# Mutating a minibinder against a Leptospira LEA-2 protein

A phenylalanine sat among the β-strands of the target site, offering an aromatic surface in a neighbourhood of small, polar and charged side chains. The target was a late embryogenesis abundant protein from Leptospira containing an LEA-2 subgroup domain, and the binder was a 63-residue miniprotein with two helices. All structures and binding outcomes here were computed, not measured.

Target sequence: MRKILLISIFLFISKCSSQYGVIKEVKDDFKNSSTLTLEVYANSESTAKGAKTLFLNFTKSFDSNSAGVIRCAISAKTLVGGQQRFSSSIFLKIDSKKINIKLTANKIAATELLDLSIRSGEFFVTNELQNDILNANSLSVRFYSGEIAYDVDYSNSDLNVIKELIKKRPII

Starting binder: NPSAFDFAGLGGPAREEDIARLRRWLRDVAREEVGEEIEDEEAQRLIEKAVDELMAQLLADDQ

The two are predicted to dock like this:
Amino acid sequence: MRKILLISIFLFISKCSSQYGVIKEVKDDFKNSSTLTLEVYANSESTAKGAKTLFLNFTKSFDSNSAGVIRCAISAKTLVGGQQRFSSSIFLKIDSKKINIKLTANKIAATELLDLSIRSGEFFVTNELQNDILNANSLSVRFYSGEIAYDVDYSNSDLNVIKELIKKRPII
Amino acid sequence: NPSAFDFAGLGGPAREEDIARLRRWLRDVAREEVGEEIEDEEAQRLIEKAVDELMAQLLADDQ
Repeated sequence: MRKILLISIFLFISKCSSQYGVIKEVKDDFKNSSTLTLEVYANSESTAKGAKTLFLNFTKSFDSNSAGVIRCAISAKTLVGGQQRFSSSIFLKIDSKKINIKLTANKIAATELLDLSIRSGEFFVTNELQNDILNANSLSVRFYSGEIAYDVDYSNSDLNVIKELIKKRPII
Repeated sequence: NPSAFDFAGLGGPAREEDIARLRRWLRDVAREEVGEEIEDEEAQRLIEKAVDELMAQLLADDQ
């Protein structure tokens, strides 16, 4: 009983990483550059075989030539089956506004051992997208595995931290 | 998150650190698939083998 409790506490601490929902800053004093990062995730509600997860990793870069360009790396955890071509397009739903996003730098990997596929890509969070997000009360994403669509809704807490990233500048 | 890393332009300790971070990320993703209540040695071996397969594909694609 106590041994199981200690293991659970240890594993909980290990899993309770500050990676998600927390803005981190990395500075490079030699380059006079700074990078802010934020990762959030959400699970799909619709599934015959368990939740599907969509990870968003935002990176905001500051250097002598950059005024805080924001990129978003997106990764989907899905099932291996279906073998449809991974769509390089997703839809952002920002309140009632639906925006088609084309992904670049696409990567895919799969293992039959866990019936697990990881698909990823990235896009720029343009000034228009930043403004749309800043004014929003909800954020959802539709992504695809073949012809099957998956929808995820991000929490208000995650949306608020994304807004904080958009507004945040490096500490002097 | 595989697209958050760019291994092609990195070398030495910086590349090794990013590979280690990606491996940890994949391990966490794989653990979620197996479930938190499954902590036996066989489950751990399955997770590590799955992560090895995923890493091999991601690193080869990036090269």

At the start, binder Trp25 in helix 1 lay against that phenylalanine, target Phe55, while helix 2 ran along target residues 109 to 114. Each mutant was made from the best design so far and compared with it.

## 1. S3W/A4W/V29I/K49F

Binder Ser3 and Ala4, in the N-terminal loop, only grazed the target. Val29 in helix 1 rested on target Lys77 and Leu116, and Lys49 in helix 2 on target Leu113.

The mutant was predicted to bind far more weakly and was dropped. No reliable complex emerged. Every replacement added bulk, so crowding was possible, but no single mutation could be blamed.

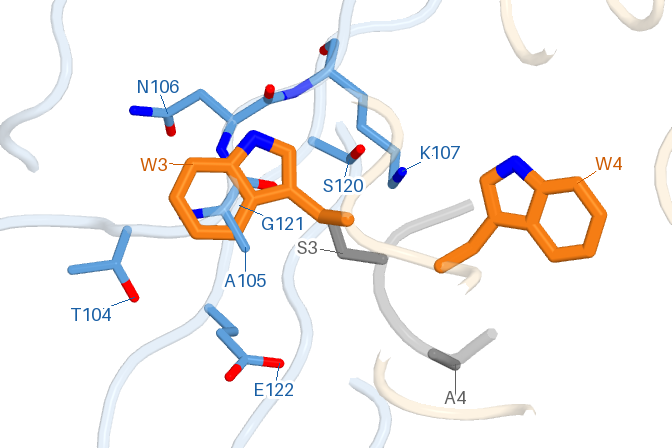
S3W and A4W overlaid on the earlier pose near target Ala105 and Glu122, with old side chains gray, new ones orange and target residues blue. Each close-up shows one of several predicted models, with close polar atoms joined by dashes; the discussion ignores those that don't recur across predictions.

## 2. A4L/E53M

Binder Ala4 brushed target Ala73. Glu53, in helix 2, hydrogen-bonded to target Thr111 and lay against it and Leu113.

A severe loss of binding was predicted, with no trustworthy pose, and the starting design stayed. Methionine is a poor hydrogen-bond partner, so losing the link to target Thr111 may have contributed.

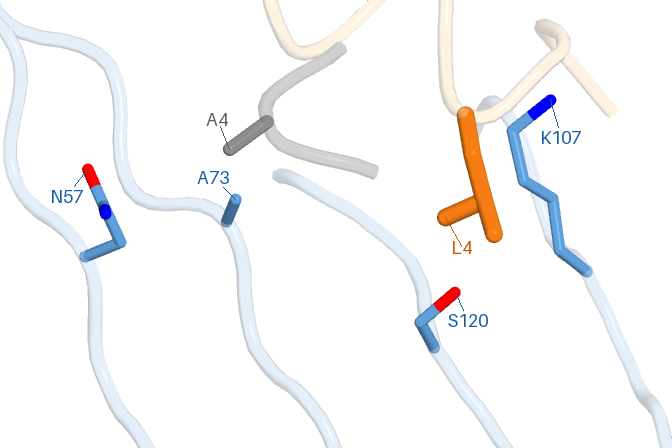
A4L overlaid on the earlier pose near target Ala73 and Lys107.

## 3. G12P/W25F

Both sites were in helix 1. Binder Gly12 had no lasting contact, while Trp25 covered target Phe55, Ser75 and Ile118.

The pair was predicted to improve binding and was carried forward. Phe25 kept target Phe55 and Ser75 but let go of Ile118, and Pro12 skimmed target Asp28. Binder Asp18 gained a hydrogen bond to target Asn57, as did the backbone of binder Ala60 to target Lys107. Proline may have stiffened the start of the helix, or the smaller ring may have let it sit closer.

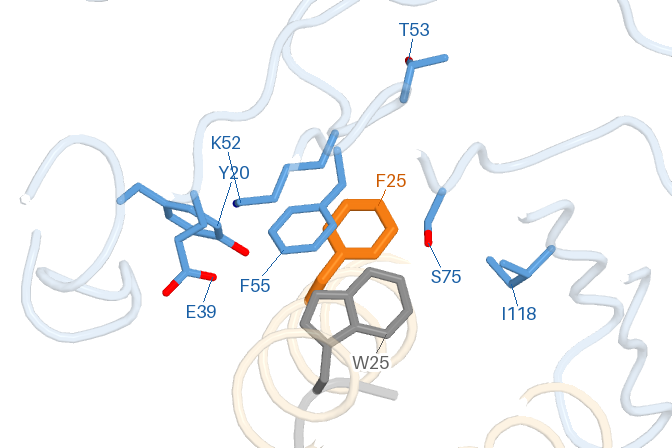
W25F beside target Phe55, Ser75 and Ile118.

## 4. G9W/R21G

Binder Gly9, in the N-terminal loop, grazed target Lys31. Arg21 in helix 1 hydrogen-bonded to target Thr37, Asn57 and the Leu38 backbone, and formed a salt bridge with target Glu39.

The mutant was predicted to bind more tightly and became the best design so far. Trp9 settled against target Ser61, while Gly21 only skimmed target Glu39 and Phe55. The contacts explained this poorly, since a polar network vanished and binder Glu17 now sat near the like charge of target Glu39. Perhaps the tryptophan's broad surface outweighed the loss, or the arginine had been costly to bury.

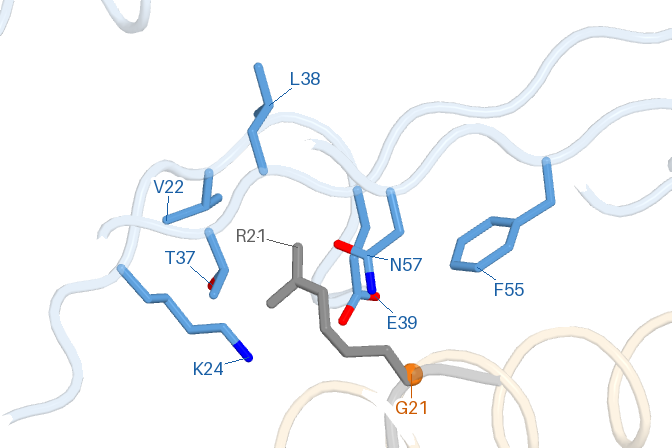
R21G beside target Thr37, Glu39 and Asn57.

## 5. P2N/S3G/A4K/D18K

Of the binder's loop residues Pro2, Ser3 and Ala4, only Ser3 touched the target, lightly, at Thr104. Asp18 in helix 1 hydrogen-bonded to target Asn57.

Together these mutations were predicted to boost binding, and all were kept. Lys18 hydrogen-bonded to the target's Asn57 backbone and to Thr59, against which it also lay. The new loop residues made only glancing contacts, and binder Trp9 left target Ser61, but binder Phe5 now nestled against target Ala73, Ala105 and Lys107. A more flexible N-terminus may have let that ring reach this largely nonpolar patch.

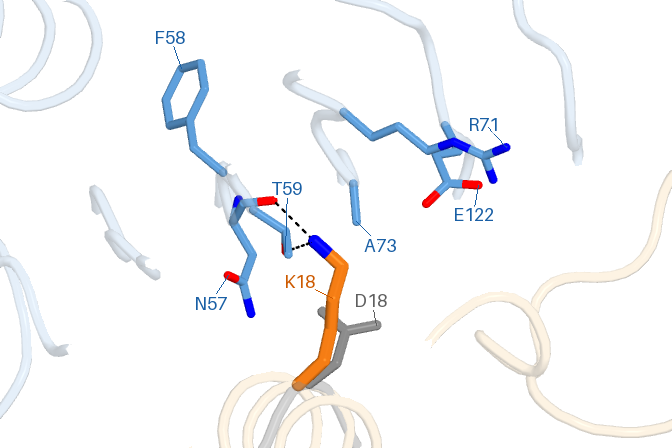
D18K beside target Asn57 and Thr59.

## 6. R45A/K49R

In helix 2, binder Arg45 had no regular partner and Lys49 leaned on target Leu113.

The pair was predicted to be harmless but brought no gain, and was not adopted. Ala45 stayed clear of the target, and Arg49 only brushed target Leu113, suggesting that the contact from position 49 was peripheral.

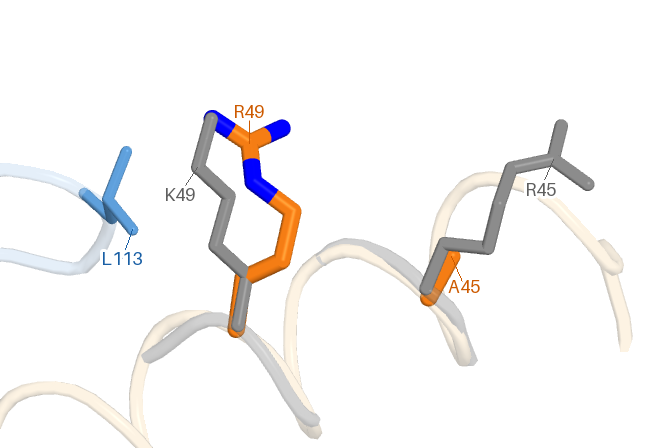
K49R and R45A, with target Leu113.

## 7. N2D/E36F

Binder Asn2 grazed target Asn106. Glu36, in the loop between the helices, had no stable contact in the best design so far.

The mutations were predicted to impair binding greatly and were discarded. The complex could not be modelled with confidence, and the sparse earlier contacts offered no explanation.

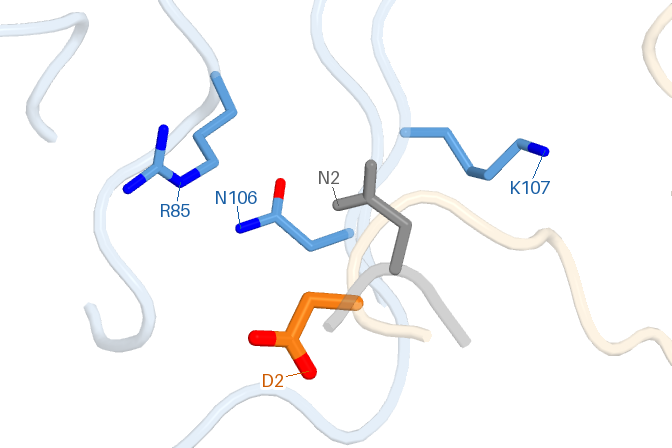
N2D overlaid on the earlier pose near target Asn106 and Lys107.

## 8. W9K/G11W/P13T/L58K

Binder Trp9 now rested on target Thr59 and Arg71, Gly11 skimmed target Asp28 and Lys31, and Pro13 in helix 1 met target Asp28. Leu58 in helix 2 lay against target Lys107 and Ala109.

Binding was predicted to diminish sharply, no dependable pose was found, and the set was rejected. Both lysines replaced hydrophobic residues beside positively charged target side chains, so repulsion was one plausible cause.

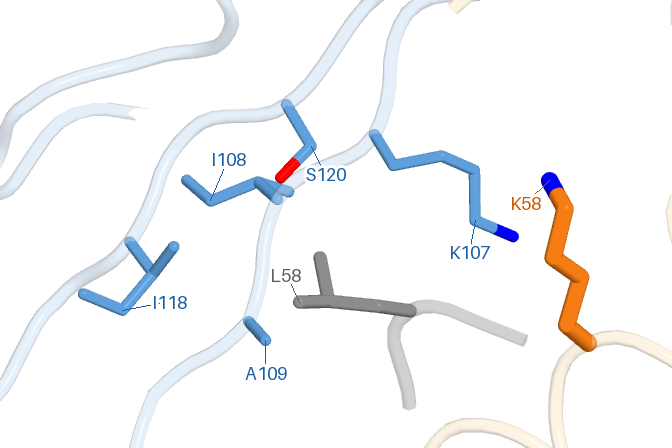
L58K overlaid on the earlier pose near target Lys107 and Ala109.

## 9. N1K/A30L/E32F/E39K

The binder's loop residues Asn1 and Glu39 had no steady contacts. In helix 1, Ala30 brushed target Leu114 and Leu116, and Glu32 brushed target Tyr41 and Thr53.

This mutant was predicted to bind more weakly and was set aside. Leu30 reached target Leu114, but Phe32 and the lysines found no partner. Binder Phe25 lost target Tyr41, Val29 lost target Leu116, and Leu46 lost target Leu114. The larger residue at position 30 may have displaced existing packing.

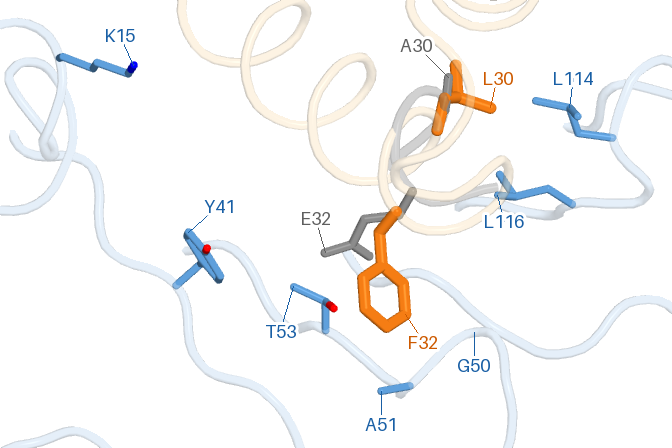
E32F and A30L near target Tyr41, Thr53, Leu114 and Leu116.

## 10. F5Y/P13K/A14V/E17K

Binder Phe5 lay on target Ala73, Ala105, Lys107, Ser120 and Gly121. In helix 1, Pro13 met target Asp28, Ala14 met target Thr35, and Glu17 touched target Val26 and formed a salt bridge with target Lys24.

The combination was predicted to be very harmful and was dropped. Tyr5 made no lasting contact, and binder Phe7 left target Ala73. Val14 and Lys17 touched target Val26, but Lys13 made only light contacts and the salt bridge was gone. The tyrosine hydroxyl may have suited the patch poorly, though the charge reversal was also suspect.

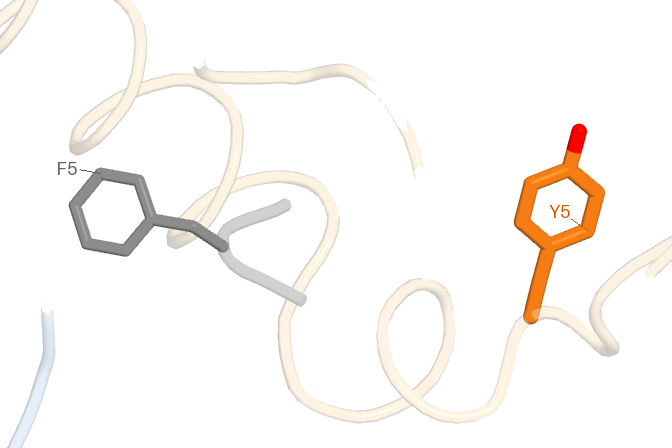
F5Y, with the old binder overlaid on the new pose and no target residue close enough to draw.

## 11. F5I/K18P/G21R/F25W

Binder Phe5 occupied the patch around target Ala105, and Lys18 bonded to target Asn57 and Thr59. Gly21 made only glancing contacts, while Phe25 lay against target Tyr41, Thr53, Phe55 and Ser75.

The set was predicted to impair binding and was not kept. Ile5 lost target Ala73, and Pro18 lost the hydrogen bond to target Thr59. Arg21 recovered its salt bridge with target Glu39 but approached the like charge of target Lys24. Trp25 regained target Ile118 while giving up Tyr41 and Thr53. This fitted a preference for smaller residues at positions 21 and 25, although a proline within the helix could also have been responsible.

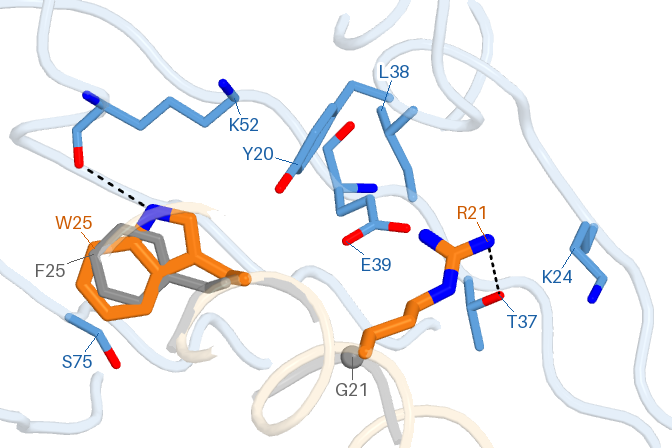
F25W and G21R near target Lys24, Glu39 and Ser75.

## 12. E36P/E39D

Binder Glu36 and Glu39, in the loop between the helices, made no persistent contact with the target.

Predicted binding was essentially unchanged, so the best design so far stood. Neither replacement engaged the target, which probably explained the tolerance.

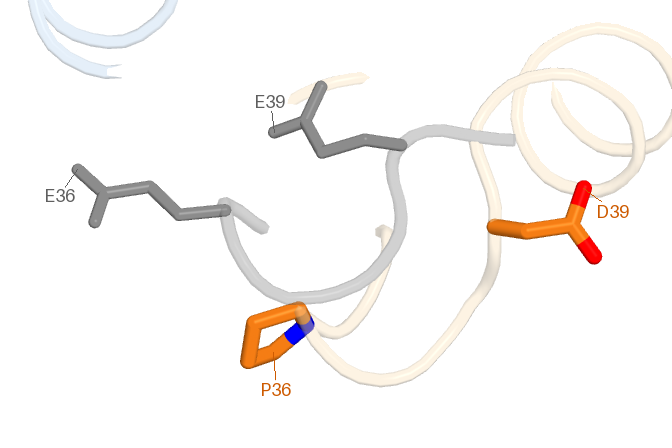
E39D and E36P, with the old binder overlaid on the new pose and no target residue close enough to draw.

## 13. L22V/R24Q

In helix 1, binder Leu22 grazed target Phe55 and Ser75. Arg24 lay against target Gln19 and formed a salt bridge with target Glu39, close to target Lys24.

The mutant was predicted to bind much more weakly and was rejected. Gln24 kept target Gln19 but lost the salt bridge, Val22 lost touch with the target, and binder Phe5 slipped from target Ala73, Ala105 and Gly121. The missing charge pair, or valine's poorer fit to a helix, may have shifted the binder.

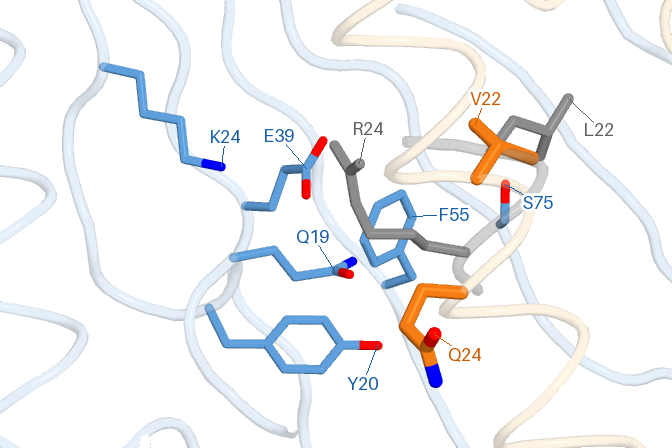
R24Q and L22V near target Gln19, Glu39 and Phe55.

## 14. A50S/L54W

In helix 2, binder Ala50 sat against target Leu113 and Leu114, and Leu54 against target Ala109, Ala110, Thr111 and Ile118.

These mutations were predicted to diminish binding drastically, leaving no credible pose, and were discarded. This snug, mostly hydrophobic surface probably had little room for tryptophan or little to offer a serine hydroxyl.

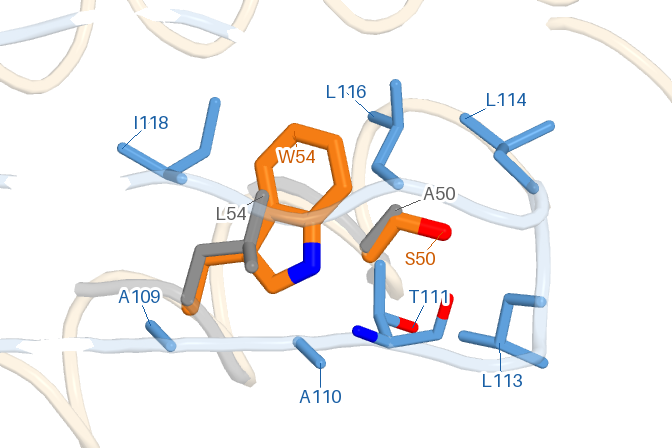
L54W and A50S overlaid on the earlier pose near target Ala109, Leu113, Leu114 and Ile118.

## 15. E17D/V29A/E53D/Q57M

Binder Glu17 paired with target Lys24, and Val29 rested on target Lys77 and Leu116. In helix 2, Glu53 hydrogen-bonded to target Thr111, and Gln57 to the backbone of target Ala110.

Far weaker binding was predicted, without a reliable complex, and the mutant was dropped. The shorter side chains may have fallen short of their partners, and methionine could not donate glutamine's hydrogen bond.

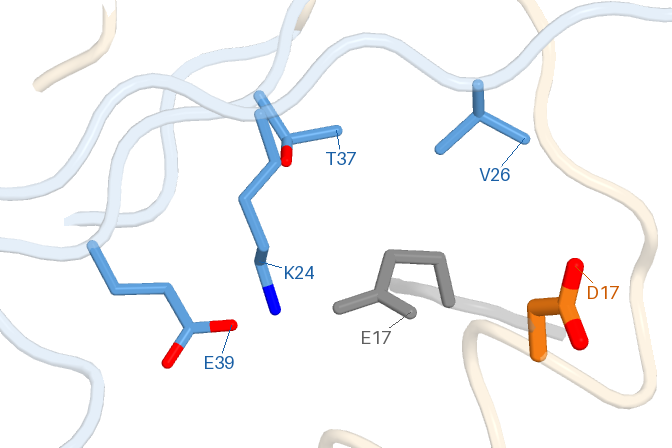
E17D overlaid on the earlier pose near target Lys24, Val26 and Glu39.

## 16. F5L/E32D

Binder Phe5 covered the patch that included target Ala73 and Ala105, while Glu32 skimmed target Tyr41 and Thr53.

The changes were predicted to be neutral and were not carried forward. Leu5 held the patch except for target Ala73, and Asp32 remained marginal. Binder Phe7 and Trp9 gained contacts with target Glu122, perhaps compensating. Position 5 apparently did not require an aromatic ring.

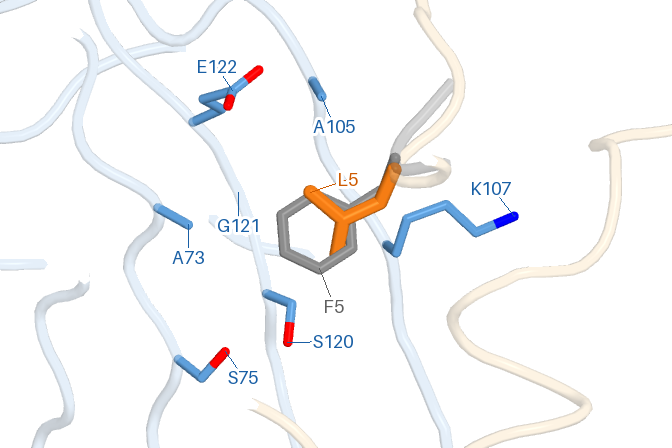
F5L near target Ala73, Ala105, Lys107 and Ser120.

## 17. K18Q/A60Y

Binder Lys18 hydrogen-bonded to target Thr59 and the Asn57 backbone. In the C-terminal loop, the backbone of Ala60 bonded to target Lys107.

Predicted binding hardly moved, and the best design so far was retained. Gln18 bonded to target Asn57 and lay on Thr59, suggesting that a positive charge was unnecessary there. Tyr60 had no partner and binder Asp62 lost its salt bridge to target Lys107, but binder Asp61 and Gln63 engaged that lysine instead.

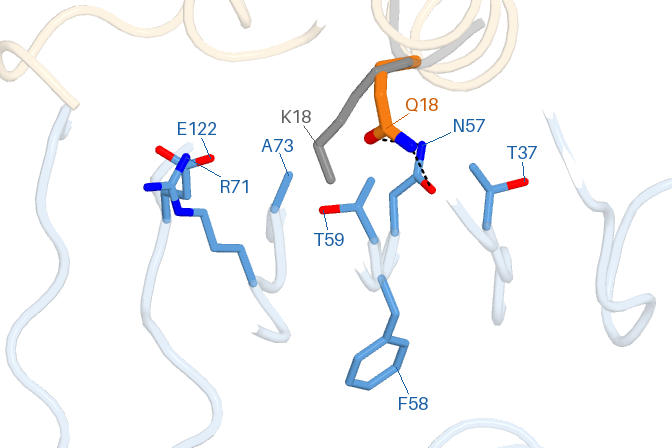
K18Q beside target Asn57 and Thr59.

## 18. K18Q/E32D/E36D/D62E

Binder Lys18 bonded to target Asn57 and Thr59, Glu32 grazed target Tyr41 and Thr53, and Glu36 was free. Asp62, in the C-terminal loop, formed a salt bridge with target Lys107.

The combination was predicted to be harmful and was not kept. Gln18 and Glu62 made only faint contacts, Asp32 and Asp36 added nothing, and binder Phe5 lost target Lys107, Ser120 and Gly121. K18Q and E32D had each appeared in a neutral mutant, so the remaining mutations or their combined effect may have loosened the binder.

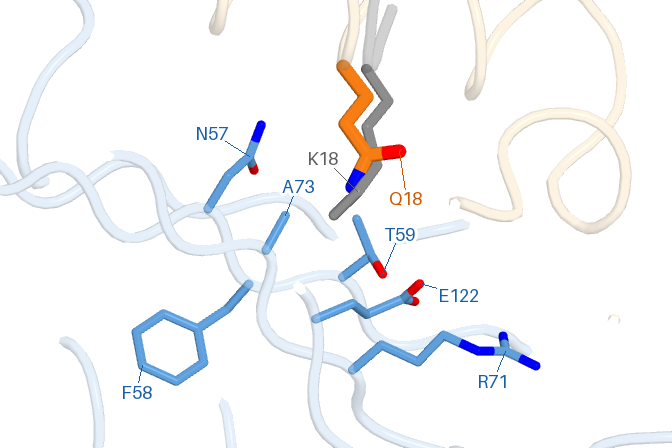
K18Q near target Asn57, Thr59 and Ala73.

## The resulting design and the target's preferences

Mutant 5 was the best overall, carrying P2N/S3G/A4K/G9W/G12P/D18K/R21G/W25F relative to the start. It was predicted to bind far more tightly than the starting design, with a confidently modelled interface.

Final binder: NNGKFDFAWLGPPAREEKIAGLRRFLRDVAREEVGEEIEDEEAQRLIEKAVDELMAQLLADDQ

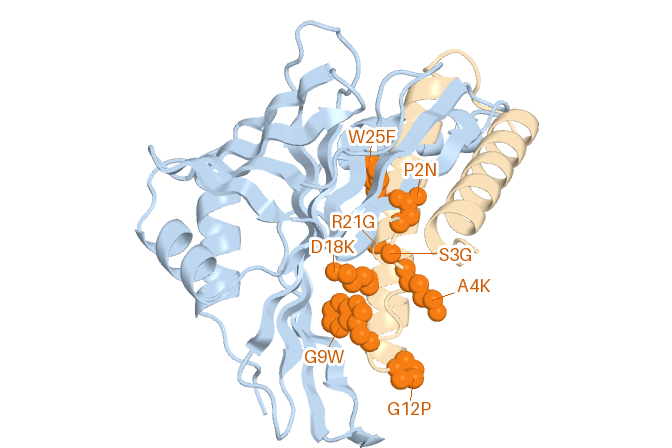
The whole final complex, with the target pale blue, the binder pale orange and side chains that differ from the start as orange spheres.

Because mutations came in groups, preferences at single positions remained inferences. The predictions favored a hydrophobic footprint on the target's strands: binder Phe25 on target Phe55, Val29 on target Leu116, Leu46 and Ala50 on target Leu113 and Leu114, and Leu54 and Leu58 around target Ala109. The N-terminal loop extended it, with phenylalanine or leucine at position 5 on target Ala105, and Trp9 on target Thr59 and Arg71.

Around this core, they favored long polar side chains: binder Glu17 for target Lys24, Arg24 for target Glu39, Glu33 for target Lys77, Glu53 for target Thr111, Gln57 for the target's Ala110 backbone, and Lys18 for target Asn57 and Thr59. Glycine served at binder position 21, while positions 45 and 39 tolerated some change.

The predictions argued against designs that added bulk at binder positions 30 or 54, placed tyrosine at 5, set lysines beside the target's positive charges, or shortened or neutralized the polar anchors at 17, 24 and 53.